# Shaping a minibinder against a Bacteroidales MPN domain protein

The target is an MPN domain-containing protein from Bacteroidales, possibly represented by just one domain. The site is mostly loops, with some strand and helix, and the 69-residue binder meets it with two helices and their connecting loop.

Target sequence: MNTLSFPQITVSYKDADASKRVKIHSSKESYDILKPFYEDCMQHHEECWAMYLNRAGKLLGVSCISRSGIDCTVVDIRIVLQTALVSHASGIILSHNHPSGSTVASTQDNNLTSQLKKGCEAIGIRLLDHIILTEDTYLSYTDEGML

Starting binder: SSQDARDIVIIEYEIAELEKELERMMAGSEKEDDEDGEFDVDDFWAVKRRLNRLMRRLRFLKRRLRGNQ

Folding the sequences together gives this model.
């Protein structure tokens, strides 16, 4: 019988059926997959969600990064990178919504994107895109030549 | 300016070549089941980034060329 009292750290990821994984090739596909996760907040408050892709461009999972604040967009990039490593992601698509309906990226959005991009590069993962969602449309950093 | 017109021709050619590359990568992706082989998500999105930066520059040059009338 094990009597150790020290904490033991375990890391795990349970995958879905690999034959049912979705391939993502475009920002429109990203928006369509992400939009349901914003259903309860799209026009009310900001949330931040991330998608994690393997090297074949297939979706490994979607995680909620932040649900804070009326106008708070603070994101801890360590949680994003941790989730990417645990899921064995090769690429990350970041997203958040603008309840106002504007797709204009703020300075704070740009700073977050830059910080996450640097963090991804340091550990061999790629920030593939950043999607700003509204009820009717989206902006893609990659599509706009911003990334 | 005549330099802008020349740059537009060059950029349009490069855009066409990148579009062909994306098509080749997508065709390969449809054949591949998982993890192996020819599709690399990083390369695919890198080509997309380059393509979209060129499209942005093309719009800028076309606007500048028209606005100098």
């Amino acid at each position: 019988m094990n009597t150790l009292s020290f904490p033991q750290i375990t890391v795990s990821y349970k995958d879905a059926d690999a034959s049912k994984r979705v391939k993502i090739h475009s920002s429109k596909e990203s928006y369509d997959i992400l939009k349901p996760f914003y259903e309860d907040c799209m026009q009310h408050h900001e949330e931040c969600w991330a998608m994690y892709l393997n090297r074949a461009g297939k979706l490994l999972g979607v995680s909620c990064i932040s649900r804070s604040g009326i106008d708070c967009t603070v994101v801890d990039i360590r949680i994003v990178l941790q989730t990417a490593l645990v899921s064995h992601a090769s690429g990350i698509i970041l997203s958040h919504n603008h309840p106002s309906g504007s797709t204009v990226a703020s300075t704070q959005d740009n700073n977050l994107t830059s910080q996450l991009k640097k963090g991804c590069e340091a550990i061999g993962i790629r920030l593939l895109d950043h999607i700003i969602l509204t009820e009717d449309t989206y902006l893609s950093y990659t599509d706009e030549g911003m990334l | 300016s005549s330099q802008d017109a020349r740059d537009i021709v060059i950029i349009e050619y490069e855009i066409a070549e990148l579009e062909k590359e994306l098509e080749r990568m997508m065709a390969g992706s449809e054949k591949e089941d998982d993890e192996d082989g020819e599709f690399d998500v990083d390369d695919f999105w890198a080509v997309k980034r380059r393509l979209n930066r060129l499209m942005r520059r093309l719009r800028f040059l076309k606007r500048r060329l028209r606005g100098n009338q």

However plausible they look, all structures and binding effects here are computed, not measured. Mutations always refer to the binder, and each design is built on and compared with the best design so far.

## 1. p.Asp42Arg

Asp42, early in the binder's second helix, forms a salt bridge with target Arg126. Reversing its charge is predicted to be strongly advantageous, and the mutation is carried forward. Arg42 lies against target Ser90 and Arg126 and hydrogen-bonds to the Gly124 backbone. Its longer reach probably outweighs the lost salt bridge and the like charge of nearby target Arg55.

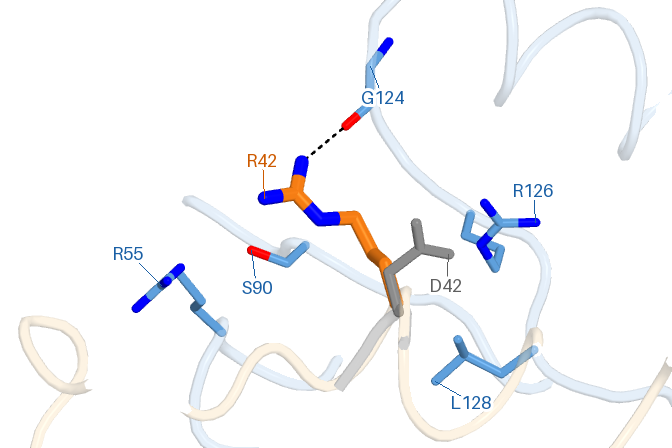
p.Asp42Arg, with the old side chain gray, the new one orange, and target residues including Ser90, Gly124 and Arg126 blue. In every panel, a dashed line is a polar contact in that particular model; only those that persist from model to model count as bonds in the text.

## 2. p.Phe39Trp

In the binder's loop, Phe39 rests on target Ala56 and makes a backbone hydrogen bond to Arg55. Tryptophan is predicted to be tolerated but is not kept. It still touches Ala56, and the larger ring finds no new partner.

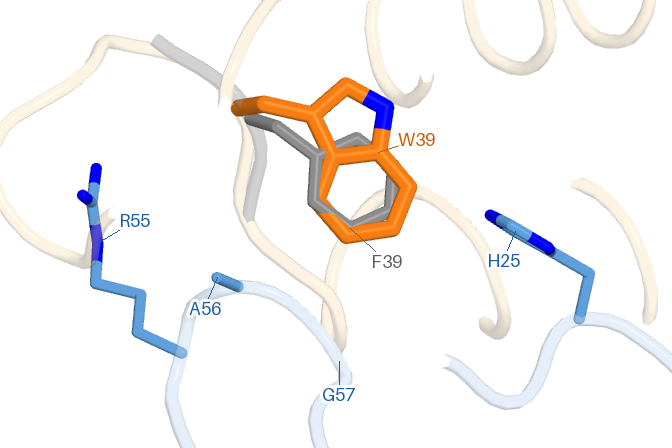
p.Phe39Trp beside target His25, Arg55, Ala56 and Gly57.

## 3. p.Trp45Met

From the second helix, Trp45 contacts target Ser26, Ile93, Leu128, Asp129 and Thr142. With methionine, the modelled interface deteriorates sharply. Of those partners, only Leu128 and Thr142 remain, suggesting that a slim, flexible chain cannot fill the space of the broad indole ring.

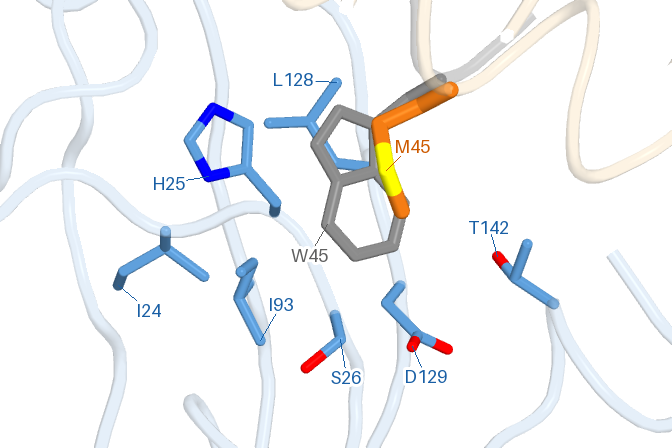
p.Trp45Met among target Ser26, Ile93, Leu128, Asp129 and Thr142.

## 4. p.Asp33Trp

Loop residue Asp33 forms salt bridges with target Lys23 and Lys58. The mutation is predicted to be damaging. Trp33 retains only the backbone hydrogen bond to Lys58, so lost charge pairing is the likely cost.

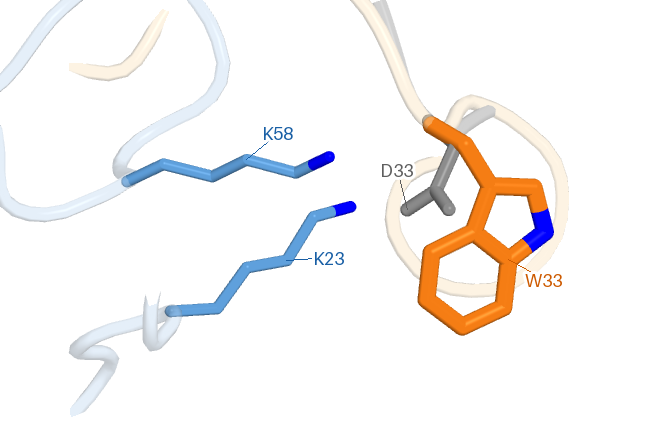
p.Asp33Trp with target Lys23 and Lys58.

## 5. p.Arg42Gln

Binder Arg42 engages target Ser90, Gly124 and Arg126. Glutamine leaves the prediction about level, so arginine stays. Gln42 keeps these partners and adds a hydrogen bond to the Ser90 backbone. The gain over aspartate therefore seems not to require a positive charge, only a longer hydrogen-bond donor.

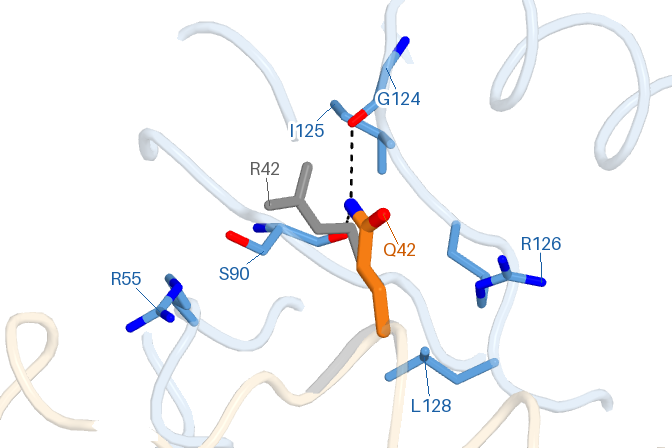
p.Arg42Gln near target Ser90, Gly124 and Arg126.

## 6. p.Trp45Gln/p.Arg53Met

Binder Trp45 covers the patch around target Ile93 and Leu128, while binder Arg53, two turns along, touches target Gly145 and hydrogen-bonds to the Leu147 backbone. Together, the mutations are predicted to be severely damaging.

Gln45 hydrogen-bonds to target Thr142 and the Leu128 backbone, and Met53 has no stable contact. Polar bonds may be a poor substitute for aromatic packing, but this pair alone cannot assign the loss.

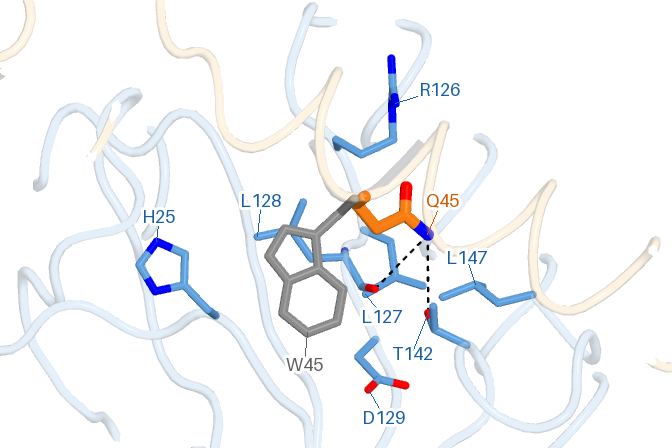
p.Trp45Gln with target Leu128, Asp129 and Thr142.

## 7. p.Asn52Gly/p.Arg59Ser

In the second helix, Asn52 touches target Thr142 and Asp143, hydrogen-bonding to the former's backbone; binder Arg59 has no lasting partner. The modelled interface improves, and both mutations are carried forward. Gly52 only grazes target Thr142 through Gly145, and Ser59 stays unengaged. The contacts do not explain the gain, and neither mutation can be credited alone.

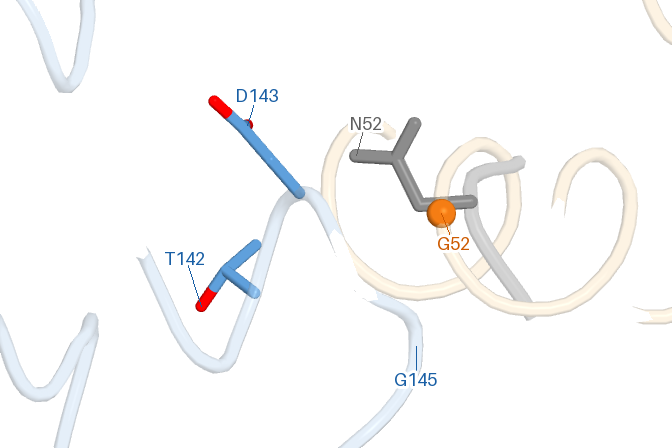
p.Asn52Gly opposite target Thr142, Asp143 and Gly145.

## 8. p.Asp40Trp

At the end of the binder's loop, Asp40 makes a salt bridge with target Arg55. Tryptophan here is predicted to be damaging. Trp40 reaches target Lys23, His25, Ala56 and Gly57 and bonds backbone to backbone with Arg55. However, the salt bridge disappears, as do backbone hydrogen bonds from binder Gly37 and Phe39 to Arg55. That polar network apparently matters more than extra packing.

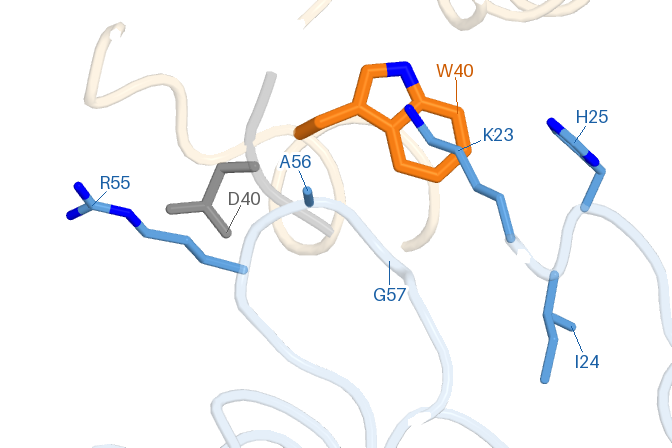
p.Asp40Trp among target Lys23, His25, Arg55 and Ala56.

## 9. p.Phe39Trp

This mutation returns in a binder now carrying Gly52 and Ser59, where Phe39 still contacts target Arg55 and Ala56. The prediction hardly moves, and phenylalanine stays. Trp39 touches target His25 as well as Ala56, without evident benefit.

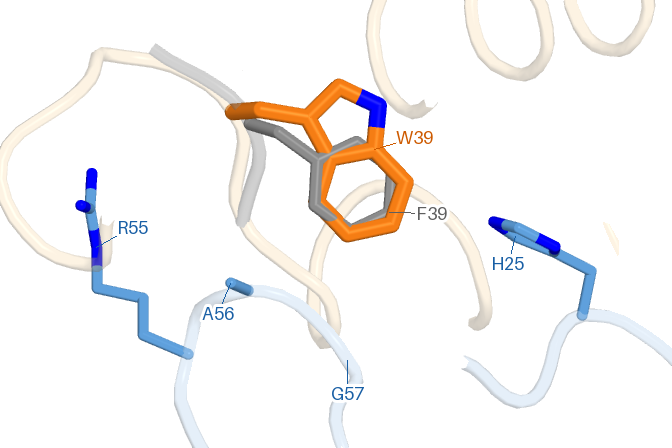
p.Phe39Trp near target His25 and Ala56.

## 10. p.Arg56Leu

Late in the second helix, Arg56 hydrogen-bonds to the backbone of target Glu144 and leans on Gly145. Leucine is predicted to be tolerated, though it is not adopted. It keeps only the Gly145 contact, suggesting that the hydrogen bond contributes little.

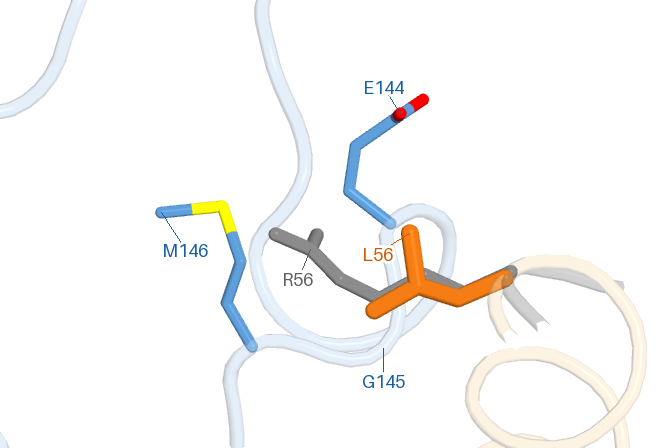
p.Arg56Leu beside target Glu144, Gly145 and Met146.

## 11. p.Arg50Glu

Arg50, also in the second helix, has no consistent target contact. The charge reversal is predicted to be neutral and is not retained. Glu50 likewise finds no partner, as expected for a position outside the interface.

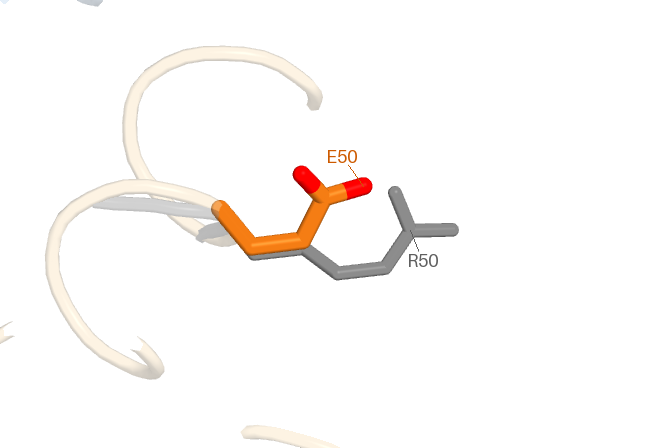
p.Arg50Glu, with no target residue close enough to draw.

## 12. p.Arg53Met

Binder Arg53 contacts target Gly145 and the Leu147 backbone, near the like charge of Lys117. On its own, methionine is predicted to be tolerated; arginine stays. Met53 merely brushes Gly145, so these contacts seem dispensable. This points to Gln45 as the main liability in design 6, although the backgrounds differ.

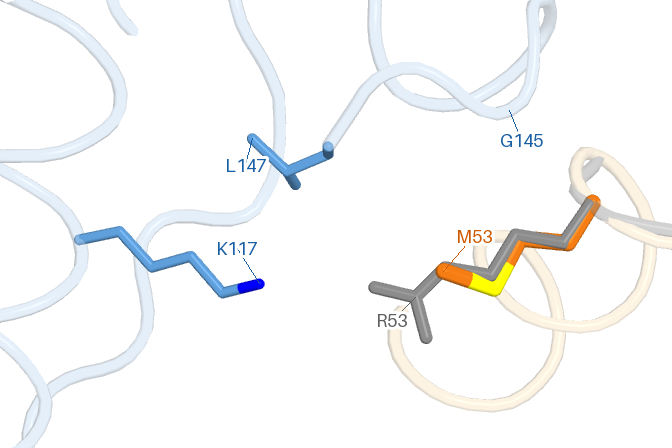
p.Arg53Met with target Lys117, Gly145 and Leu147.

## 13. p.Ser29Ala/p.Arg42Gln

Ser29, in the binder's first helix, hydrogen-bonds to target Lys23 through both side chain and backbone; binder Arg42 meets target Ser90, Gly124 and Arg126. The modelled interface fares about the same, and neither mutation is kept. Ala29 preserves the backbone bond, while Gln42 again bonds to the Ser90 and Gly124 backbones. The serine hydroxyl appears unnecessary in this combination.

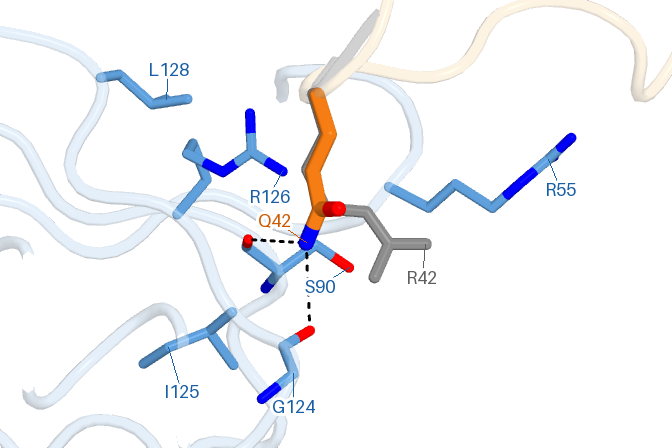
p.Arg42Gln beside target Arg55, Ser90, Gly124 and Arg126.

## 14. p.Trp45Ile

Binder Trp45 still spans target Ser26, Ile93, Leu128, Asp129 and Thr142. Isoleucine is predicted to be highly damaging. It touches target Arg126, Leu128 and Thr142 but misses the rest, and binder Asp40 loses its salt bridge to target Arg55. As with methionine, hydrophobicity without the ring's breadth seems insufficient.

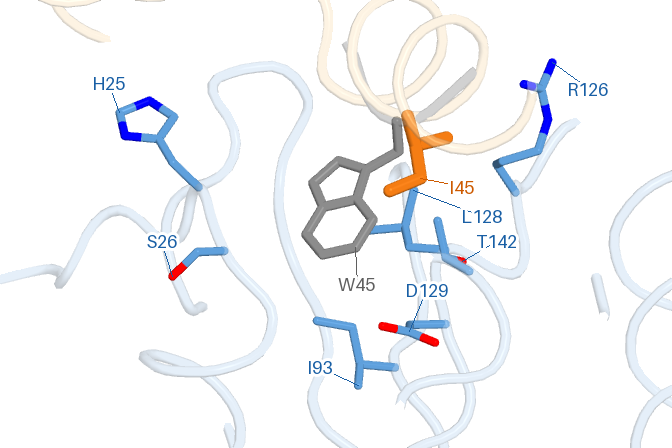
p.Trp45Ile among target Ile93, Arg126, Leu128 and Thr142.

## 15. p.Arg49Gln

One turn beyond binder Trp45, Arg49 lies against target Leu147 and close to the positive charge of Arg126. With glutamine the modelled interface improves, and the mutation is carried forward. Gln49 hydrogen-bonds to target Arg126 and the backbones of Leu127 and Leu128, while touching Thr142 and Leu147. A neutral amide can both donate and accept hydrogen bonds, probably turning repulsion into a polar fit.

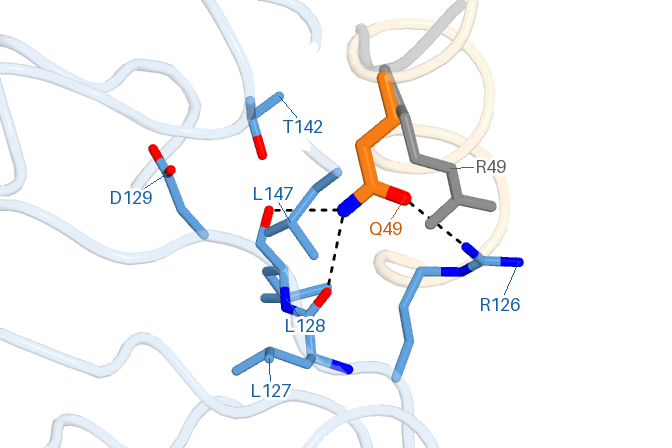
p.Arg49Gln with target Arg126, Leu127, Leu128, Thr142 and Leu147.

## 16. p.Asp36Gly/p.Met55Lys

Loop residue Asp36 only skims target Arg55, and binder Met55, in the second helix, has no stable partner. The pair is predicted to be tolerated but is not kept. Neither new residue engages the target firmly. Binder Asp34 gains a salt bridge to target Lys58 while neighbouring loop contacts are lost, changes that may cancel.

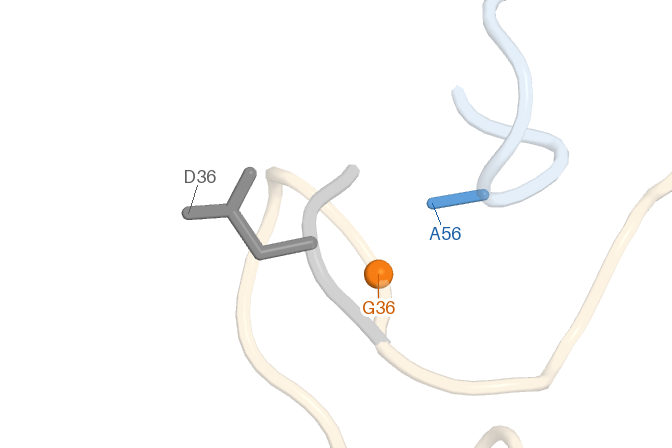
p.Asp36Gly near target Ala56, with the old binder laid onto the new pose.

## The best design overall

Design 15, carrying p.Asp42Arg/p.Arg49Gln/p.Asn52Gly/p.Arg59Ser, is predicted to be far better than the start, and its interface is modelled with confidence.

Final binder: SSQDARDIVIIEYEIAELEKELERMMAGSEKEDDEDGEFDVRDFWAVKQRLGRLMRRLSFLKRRLRGNQ

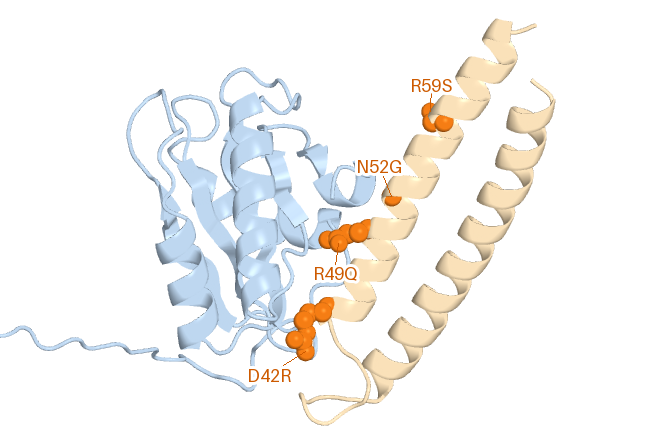
The final complex, with the target pale blue, the binder pale orange, and side chains that differ from the start as orange spheres.

## What this target wants from a binder

The predictions favor an interface centred on binder positions 42, 45 and 49, along one face of the second helix. Position 45 calls for tryptophan, since every design with a smaller residue there fares far worse. Position 42 suits arginine or glutamine, donors long enough to reach the backbone of target Gly124. At position 49, neutral glutamine is preferred to arginine beside target Arg126.

In the binder's loop, the predictions favor Asp33 and Asp40 near the target's basic residues, with backbone hydrogen bonds to target Arg55 intact. Binder Gly52 and Ser59 are favored as a pair, for unclear reasons, while positions 29, 36, 39, 50, 53, 55 and 56 accept the mutations tried. The modelled results argue against shrinking Trp45, placing aspartate at 42, or trading the acids at 33 and 40 for tryptophan, even where its bulk adds contacts.